Designing a nanobody against a bacterial HicB family protein

Target sequence: MMRYRGYEARVEPDPRAGILHGEVVGIRDVITFQAESADQIEQAFHDSVDYYLGFCRRRGEHPETPGQ

Starting nanobody, numbered sequentially along the chain: QVQLVETGGGLVQPGGSLRLSCAASGFDMRGYAFGWARQVPGKGLEWVSYIYGSTFFLYQDSVKGRFTISRDNAKSTVYLQMNSLKPEDTAVYYCATEGLSDLDDSSTISWGQGTQVTVSS

This is the structural model for those sequences.
Amino acid sequence: MMRYRGYEARVEPDPRAGILHGEVVGIRDVITFQAESADQIEQAFHDSVDYYLGFCRRRGEHPETPGQ
Amino acid sequence: QVQLVETGGGLVQPGGSLRLSCAASGFDMRGYAFGWARQVPGKGLEWVSYIYGSTFFLYQDSVKGRFTISRDNAKSTVYLQMNSLKPEDTAVYYCATEGLSDLDDSSTISWGQGTQVTVSS
Repeated sequence: MMRYRGYEARVEPDPRAGILHGEVVGIRDVITFQAESADQIEQAFHDSVDYYLGFCRRRGEHPETPGQ
Repeated sequence: QVQLVETGGGLVQPGGSLRLSCAASGFDMRGYAFGWARQVPGKGLEWVSYIYGSTFFLYQDSVKGRFTISRDNAKSTVYLQMNSLKPEDTAVYYCATEGLSDLDDSSTISWGQGTQVTVSS
């Protein structure tokens, strides 16, 4: 499990597509991300969380946070 | 000048599918996030799904597993595939775009004119 700014994500390889697929866990909305390498998937996770938080702020919405 | 034009709306029965298209012009799509929001009758505007580049995707809980967002930069087009449609999905759907500035919390949102989706038996 990767952790960033209070969010956690699981990553699964997709060998047929040659990519890694990640999903933020512990929330009801869906945040997914993907990359071609382990170095890139961690950065994609961080970017997705940063974007999500800004997205919610710009709309005046409270972001979901995991129960922990 | 940024222009977004939605097409693909219409009348469909519950359980049906529609594919919305958003044609973008007047700018380079590669620097922008794209998404869809909808105006449900008698309610405010609510976001539905957003895509940033090819790397991450957002879906609101109410549409997960039913809607899929995608983009084709070569065609300057963003798509929303809507499956298993329900009467509660009835709304005017707007394409929207945001600049991807890591230094600008006040990024400008541009909107299309909207396309009506009606889900009714």

All structures and binding outcomes here come from computation, not from experiment.

Problem: The template, meaning the best design so far, is the starting nanobody. How does Y50Q+Y59D, in its CDR2, compare?

Solution: The mutant ranks lower. Binder Q50 still touches target F55 but trades the tyrosine's packing and hydrogen bond with target R59 for a bond to target Y51. Binder D59 keeps the backbone bond to target V30 but loses the packing, so reduced surface contact may be the cost.

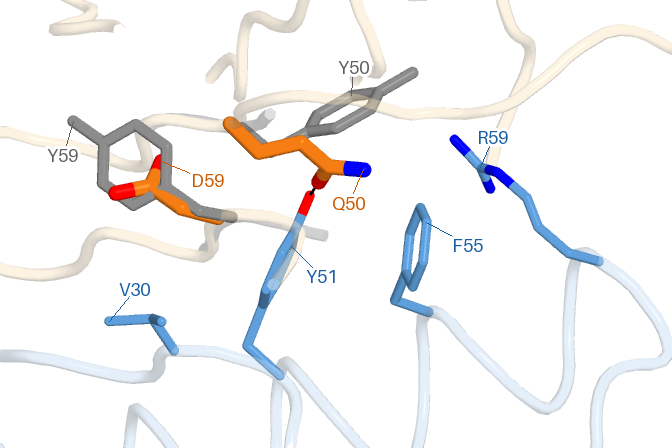
Y50Q+Y59D beside target V30, Y51, F55 and R59, with old side chains gray, new ones orange and target residues blue. Throughout, dashed lines are the polar contacts of just the one model drawn; the text follows the consensus of the predictions, so the two can differ.

Problem: What does Y50H+F56Y, also in CDR2, do?

Solution: It is expected to hurt. The shorter histidine keeps target F55 but loses R59. Binder F56 lies against S48 and Y51 of the target helix, whereas the more polar tyrosine holds only S48.

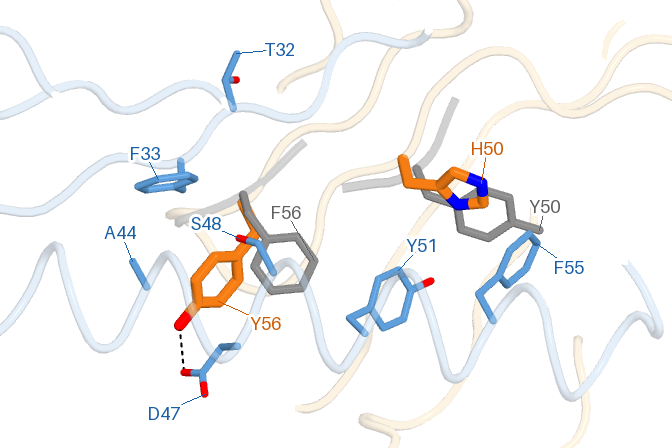
Y50H+F56Y with target S48, Y51 and F55.

Problem: How does S54L+D105F, in CDR2 and CDR3, fare?

Solution: It comes out behind in the prediction. Binder L54 preserves the backbone bond to target Q34, but uncharged F105 cannot replace the aspartate's salt bridge to target R57, which may explain the drop.

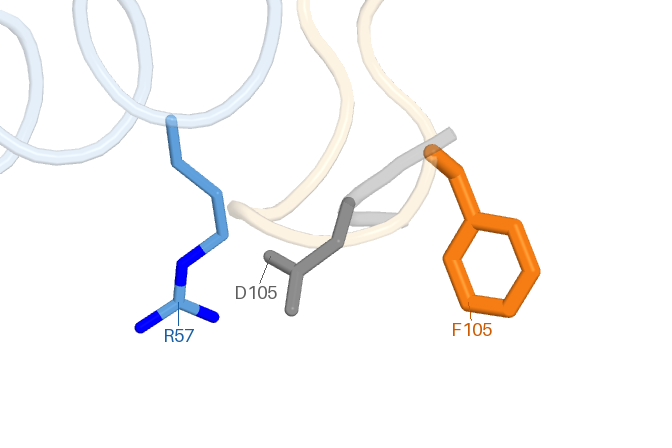
D105F near target R57.

Problem: What about S54Q+L100W, in the same two loops?

Solution: The ranking is about unchanged. Binder position 54 bonds to target Q34 through its backbone, which glutamine can do as well as serine. Neither leucine nor tryptophan at binder position 100 makes a lasting contact.

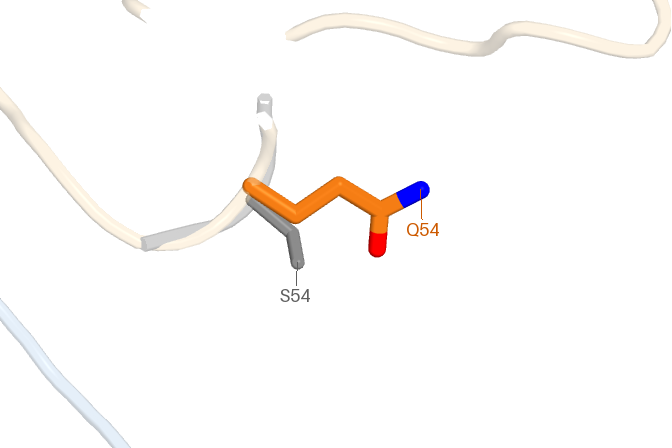
S54Q, with no target residue close enough to draw.

Problem: Where does the CDR2 pair L58T+Y59W rank?

Solution: It ranks far lower, and no reliable complex is modelled. In the template, binder L58 rests against target Y52 and F55. Small, polar threonine may cover these rings poorly, and tryptophan may crowd target V30.

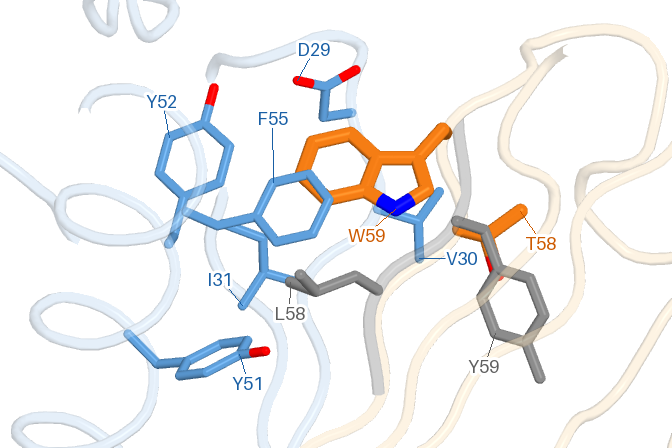
L58T+Y59W with target V30, Y52 and F55.

Problem: What follows from Y59V+D105G?

Solution: It is expected to hurt badly, and the binder's placement becomes uncertain. The swaps remove the ring that lies on target V30 and the charge that pairs with target R57. Their effects cannot be separated.

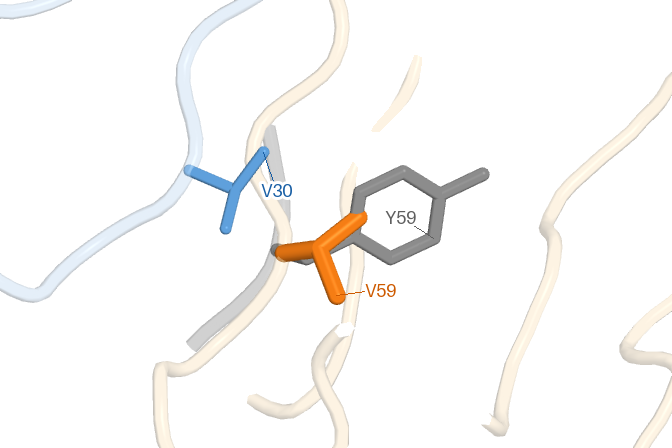
Y59V beside target V30.

Problem: How does L58I+E98W, in CDR2 and CDR3, compare?

Solution: This mutant falls far behind in the prediction, with no dependable pose. The template's E98 forms salt bridges with target R58 and R59 and a hydrogen bond with Y51. Tryptophan removes that charge, while isoleucine reshapes the side chain facing target Y52 and F55.

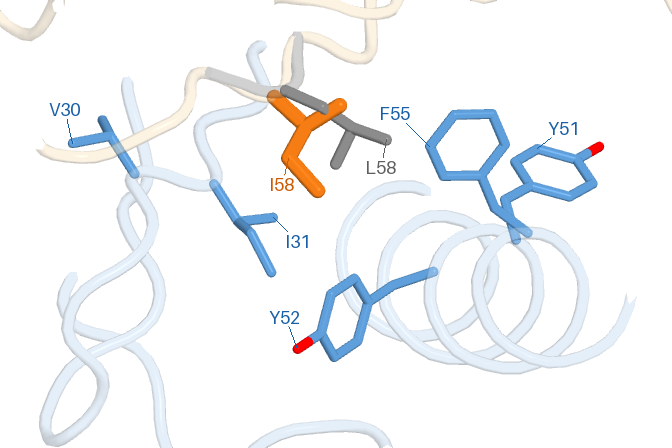
L58I with target Y51, Y52 and F55.

Problem: What happens with L58Y+Y59I?

Solution: It ranks much lower, and the model cannot place it with confidence. Tyrosine may be too bulky for the leucine's spot by target Y52 and F55, and isoleucine may fit target V30 less well than the ring.

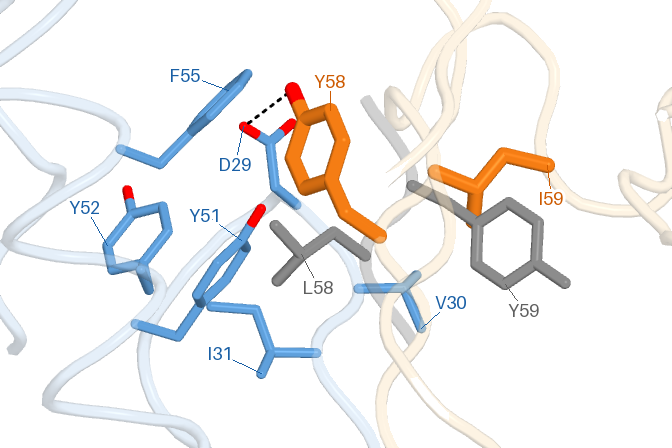
L58Y+Y59I with target V30, Y52 and F55.

Problem: And L58S+S107Y, in CDR2 and CDR3?

Solution: The pair is expected to hurt a great deal, leaving no trustworthy pose. Binder S107 only grazes target R58, so losing the leucine's hydrophobic contact is the likelier cause, though a clash from the new tyrosine remains possible.

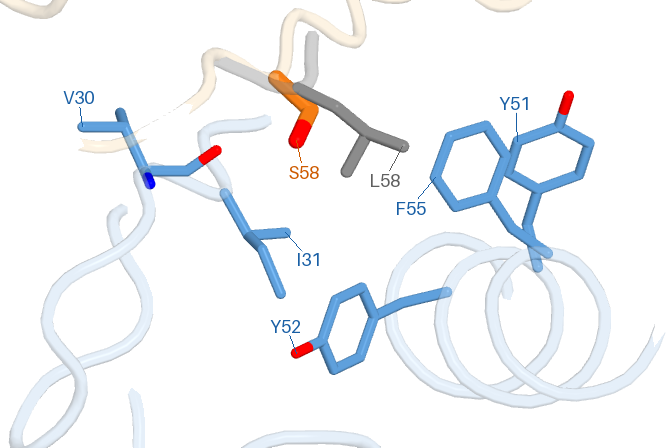
L58S laid onto the template's pose, with target Y52 and F55.

Problem: How does Y50K+F57L, both in CDR2, do?

Solution: It ranks far lower, with the binding geometry unresolved. Lysine would put a positive charge near target R59, a plausible repulsion. Leucine removes the ring that binder F57 lays against target Q34.

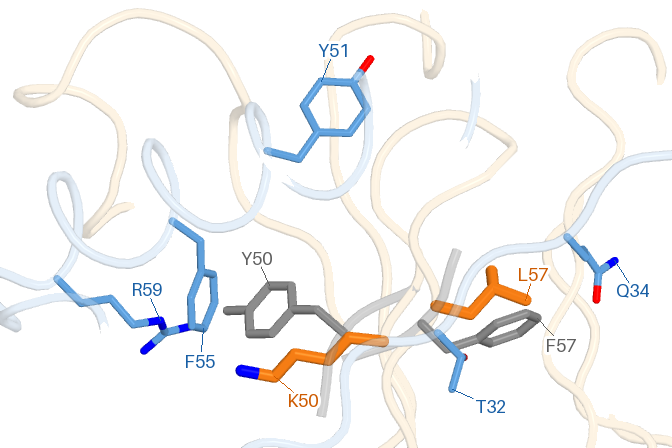
Y50K+F57L with target T32, Q34, F55 and R59.

Problem: What is the effect of Y50F+L58D?

Solution: The prediction puts it far behind and offers no convincing complex. Phenylalanine lacks the hydroxyl that can bond to target R59. Aspartate would bring a charge against target Y52 and F55, and burying an unpaired charge is usually costly.

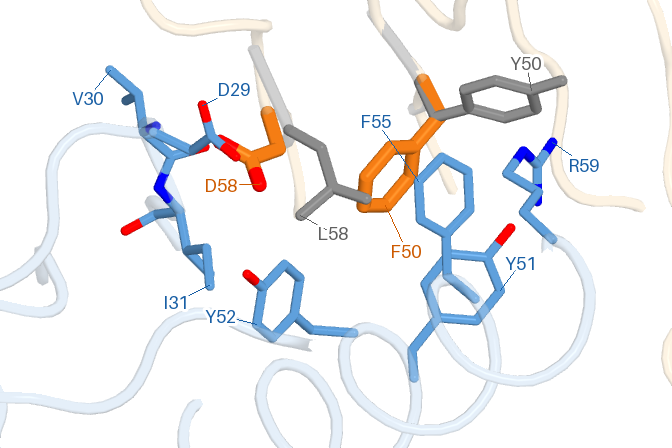
Y50F+L58D laid onto the template's pose, with target Y52, F55 and R59.

Problem: Where does Y50E+Y59N land?

Solution: It comes out roughly level. Binder E50 gives up target R59 but bonds to Y51 and touches both Y51 and F55. Binder N59 keeps only the backbone bond to target V30, while binder L100 gains contact with target Y51. The gains may offset the losses, and neither tyrosine is indispensable. The template stays.

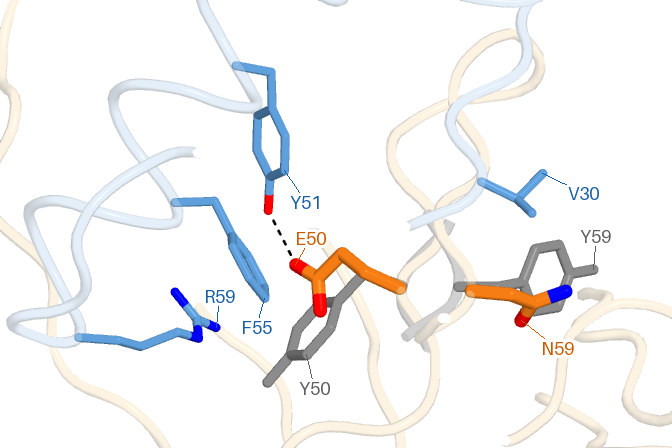
Y50E+Y59N with target V30, Y51, F55 and R59.

Problem: What does T55S+I109V, in CDR2 and CDR3, change?

Solution: The rank stays about the same. Each swap trims one carbon. Binder position 55 keeps its main-chain bond to target Q34, and position 109 has no stable contact either way.

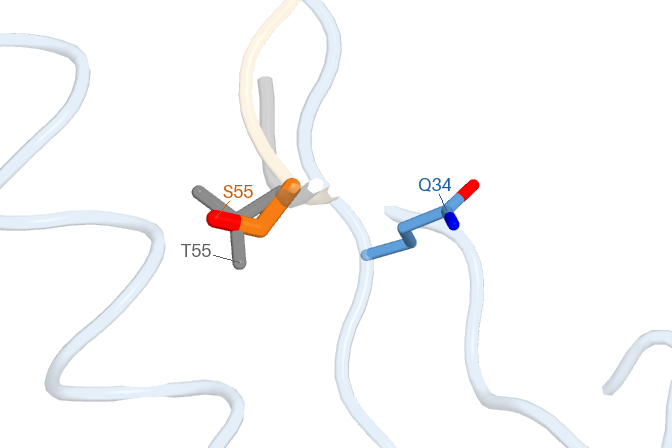
T55S beside target Q34.

Problem: How does M29I+Y52V, in CDR1 and CDR2, fare?

Solution: It ranks far higher and becomes the template. The binder's Y52 makes no steady contact, but the compact valine sits against target Y51. Binder F56 gains target Y52, and binder Y50 now bonds to target R58. Some contacts go, including binder W47 with target D29 and E61, and binder E98 with target Y51. A smaller side chain may let CDR2 settle better on the helix, although I29, with no lasting target contact, could contribute indirectly.

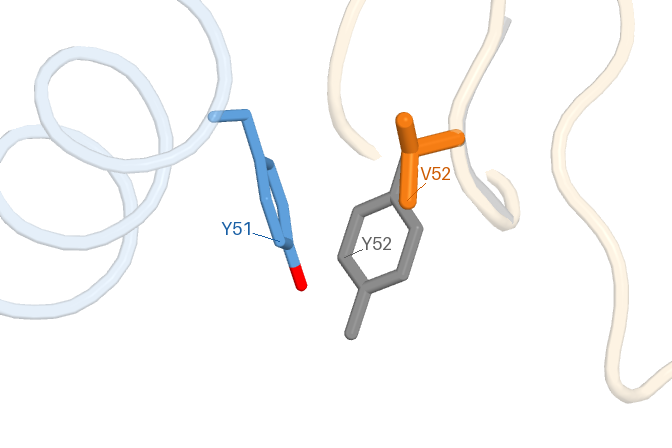
Y52V beside target Y51.

Problem: What does T55S+I109V do on this template?

Solution: Again the prediction is about even. The backbone bond to target Q34 survives, and either residue at binder position 109 just brushes target R59. Binder L58 loses contact with target I31 at no evident cost.

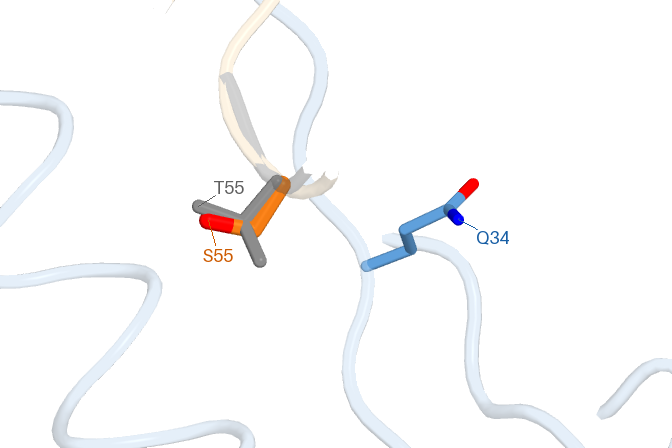
T55S with target Q34.

Problem: How does the CDR2 pair G53D+S54D compare?

Solution: It comes out ahead in the prediction, and both swaps are carried forward. Binder position 53 still has no steady contact, and D54 makes the same backbone bond to target Q34 as serine. The contacts do not explain the gain.

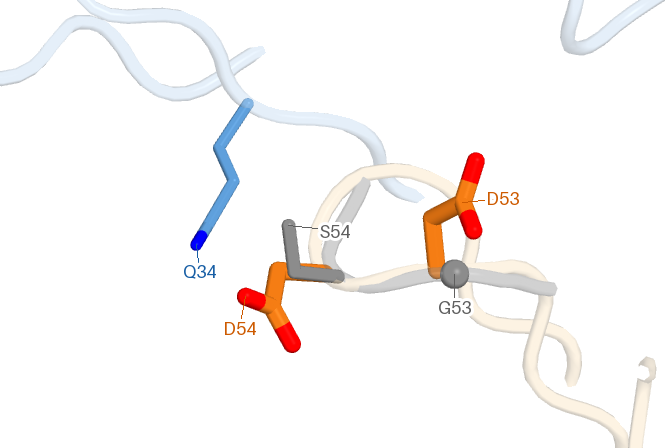
G53D+S54D near target Q34.

Problem: What comes of F56W+L58F?

Solution: It is expected to hurt. Binder W56 retains target I31, S48, Y51 and Y52 and adds a bond to the S48 backbone. Binder F58 keeps target F55 but exchanges I31 and Y52 for D29. Binder Y50 and L103 lose their bonds to target R58, and binder F57 loses its packing on target Q34. The larger rings may shift the fit.

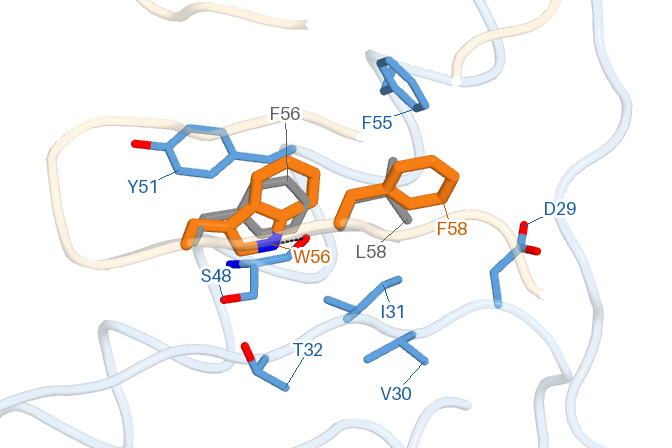
F56W+L58F with target D29, I31, S48, Y51 and F55.

Problem: Where does Y50F+F57G rank?

Solution: It ranks far lower. Binder F50 still touches target F55 but has no hydroxyl for target R58. Binder G57 keeps the backbone bond to target T32 but has no side chain to cover Q34, and its flexibility may loosen the strand.

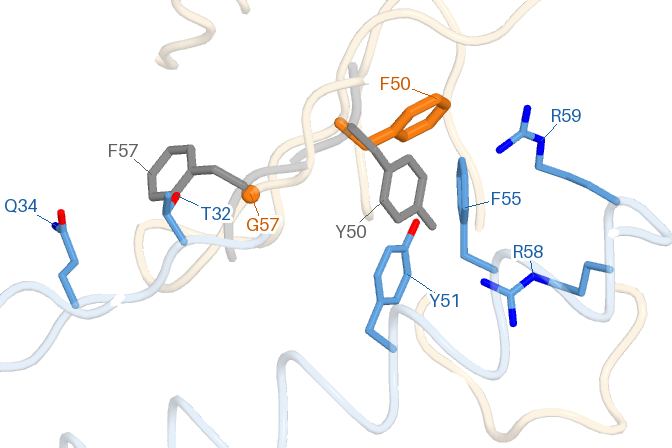
Y50F+F57G with target T32, Q34, F55 and R58.

Problem: How does F57I+Y59S do?

Solution: The prediction leaves it far behind. The backbone bonds to target T32 and V30 persist, but the packing on target Q34 and V30 disappears. Binder W47 regains target D29 and E61 without rescuing the mutant. Backbone pairing alone appears insufficient.

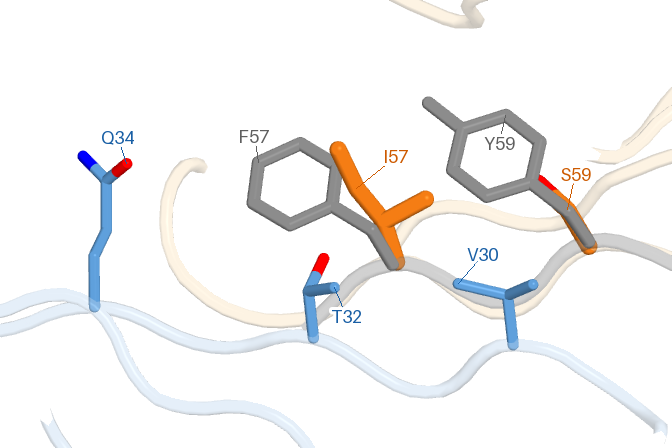
F57I+Y59S with target V30, T32 and Q34.

The best design carries M29I+Y52V+G53D+S54D. It ranks far higher than the start, and its interface is predicted with confidence.

Final sequence: QVQLVETGGGLVQPGGSLRLSCAASGFDIRGYAFGWARQVPGKGLEWVSYIVDDTFFLYQDSVKGRFTISRDNAKSTVYLQMNSLKPEDTAVYYCATEGLSDLDDSSTISWGQGTQVTVSS

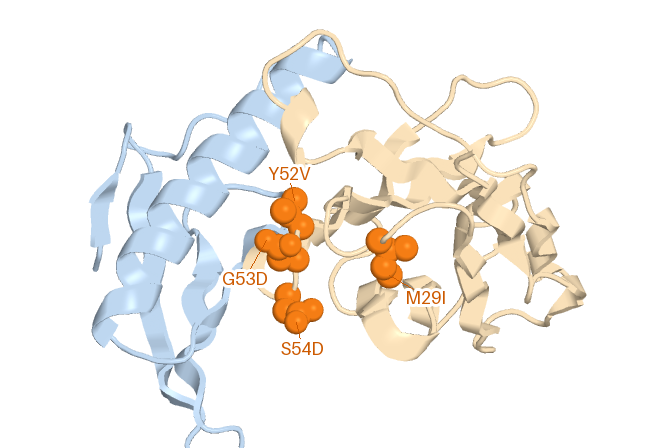
The final complex, target pale blue and binder pale orange, with side chains that differ from the start as orange spheres.

The predictions favor a CDR2 that pairs with the target's strand, with binder positions 55, 57 and 59 making backbone bonds to target Q34, T32 and V30. Position 55 accepts serine or threonine. Phenylalanine suits 57, where every mutant with a replacement falls far behind. Tyrosine suits 59, though asparagine is tolerated alongside Y50E.

Against the target's hydrophobic patch of I31, Y51, Y52 and F55, the predictions favor binder F56, L58 and a compact V52. Every mutant that replaces L58 ranks lower, whether the newcomer is polar, bulkier or differently branched. Around the patch, they favor partners for the target's arginines: binder E98 for R58 and R59, the Y50 hydroxyl for R58, and framework D61 for R28. The binder's D53 and D54 are favored together, for unclear reasons.

Since all swaps come in pairs, advice on any one position is an inference. On that footing, the predictions argue against replacing binder L58 or F57, enlarging F56, removing the acids at 98 and 105, or placing a positive charge beside the target's arginines.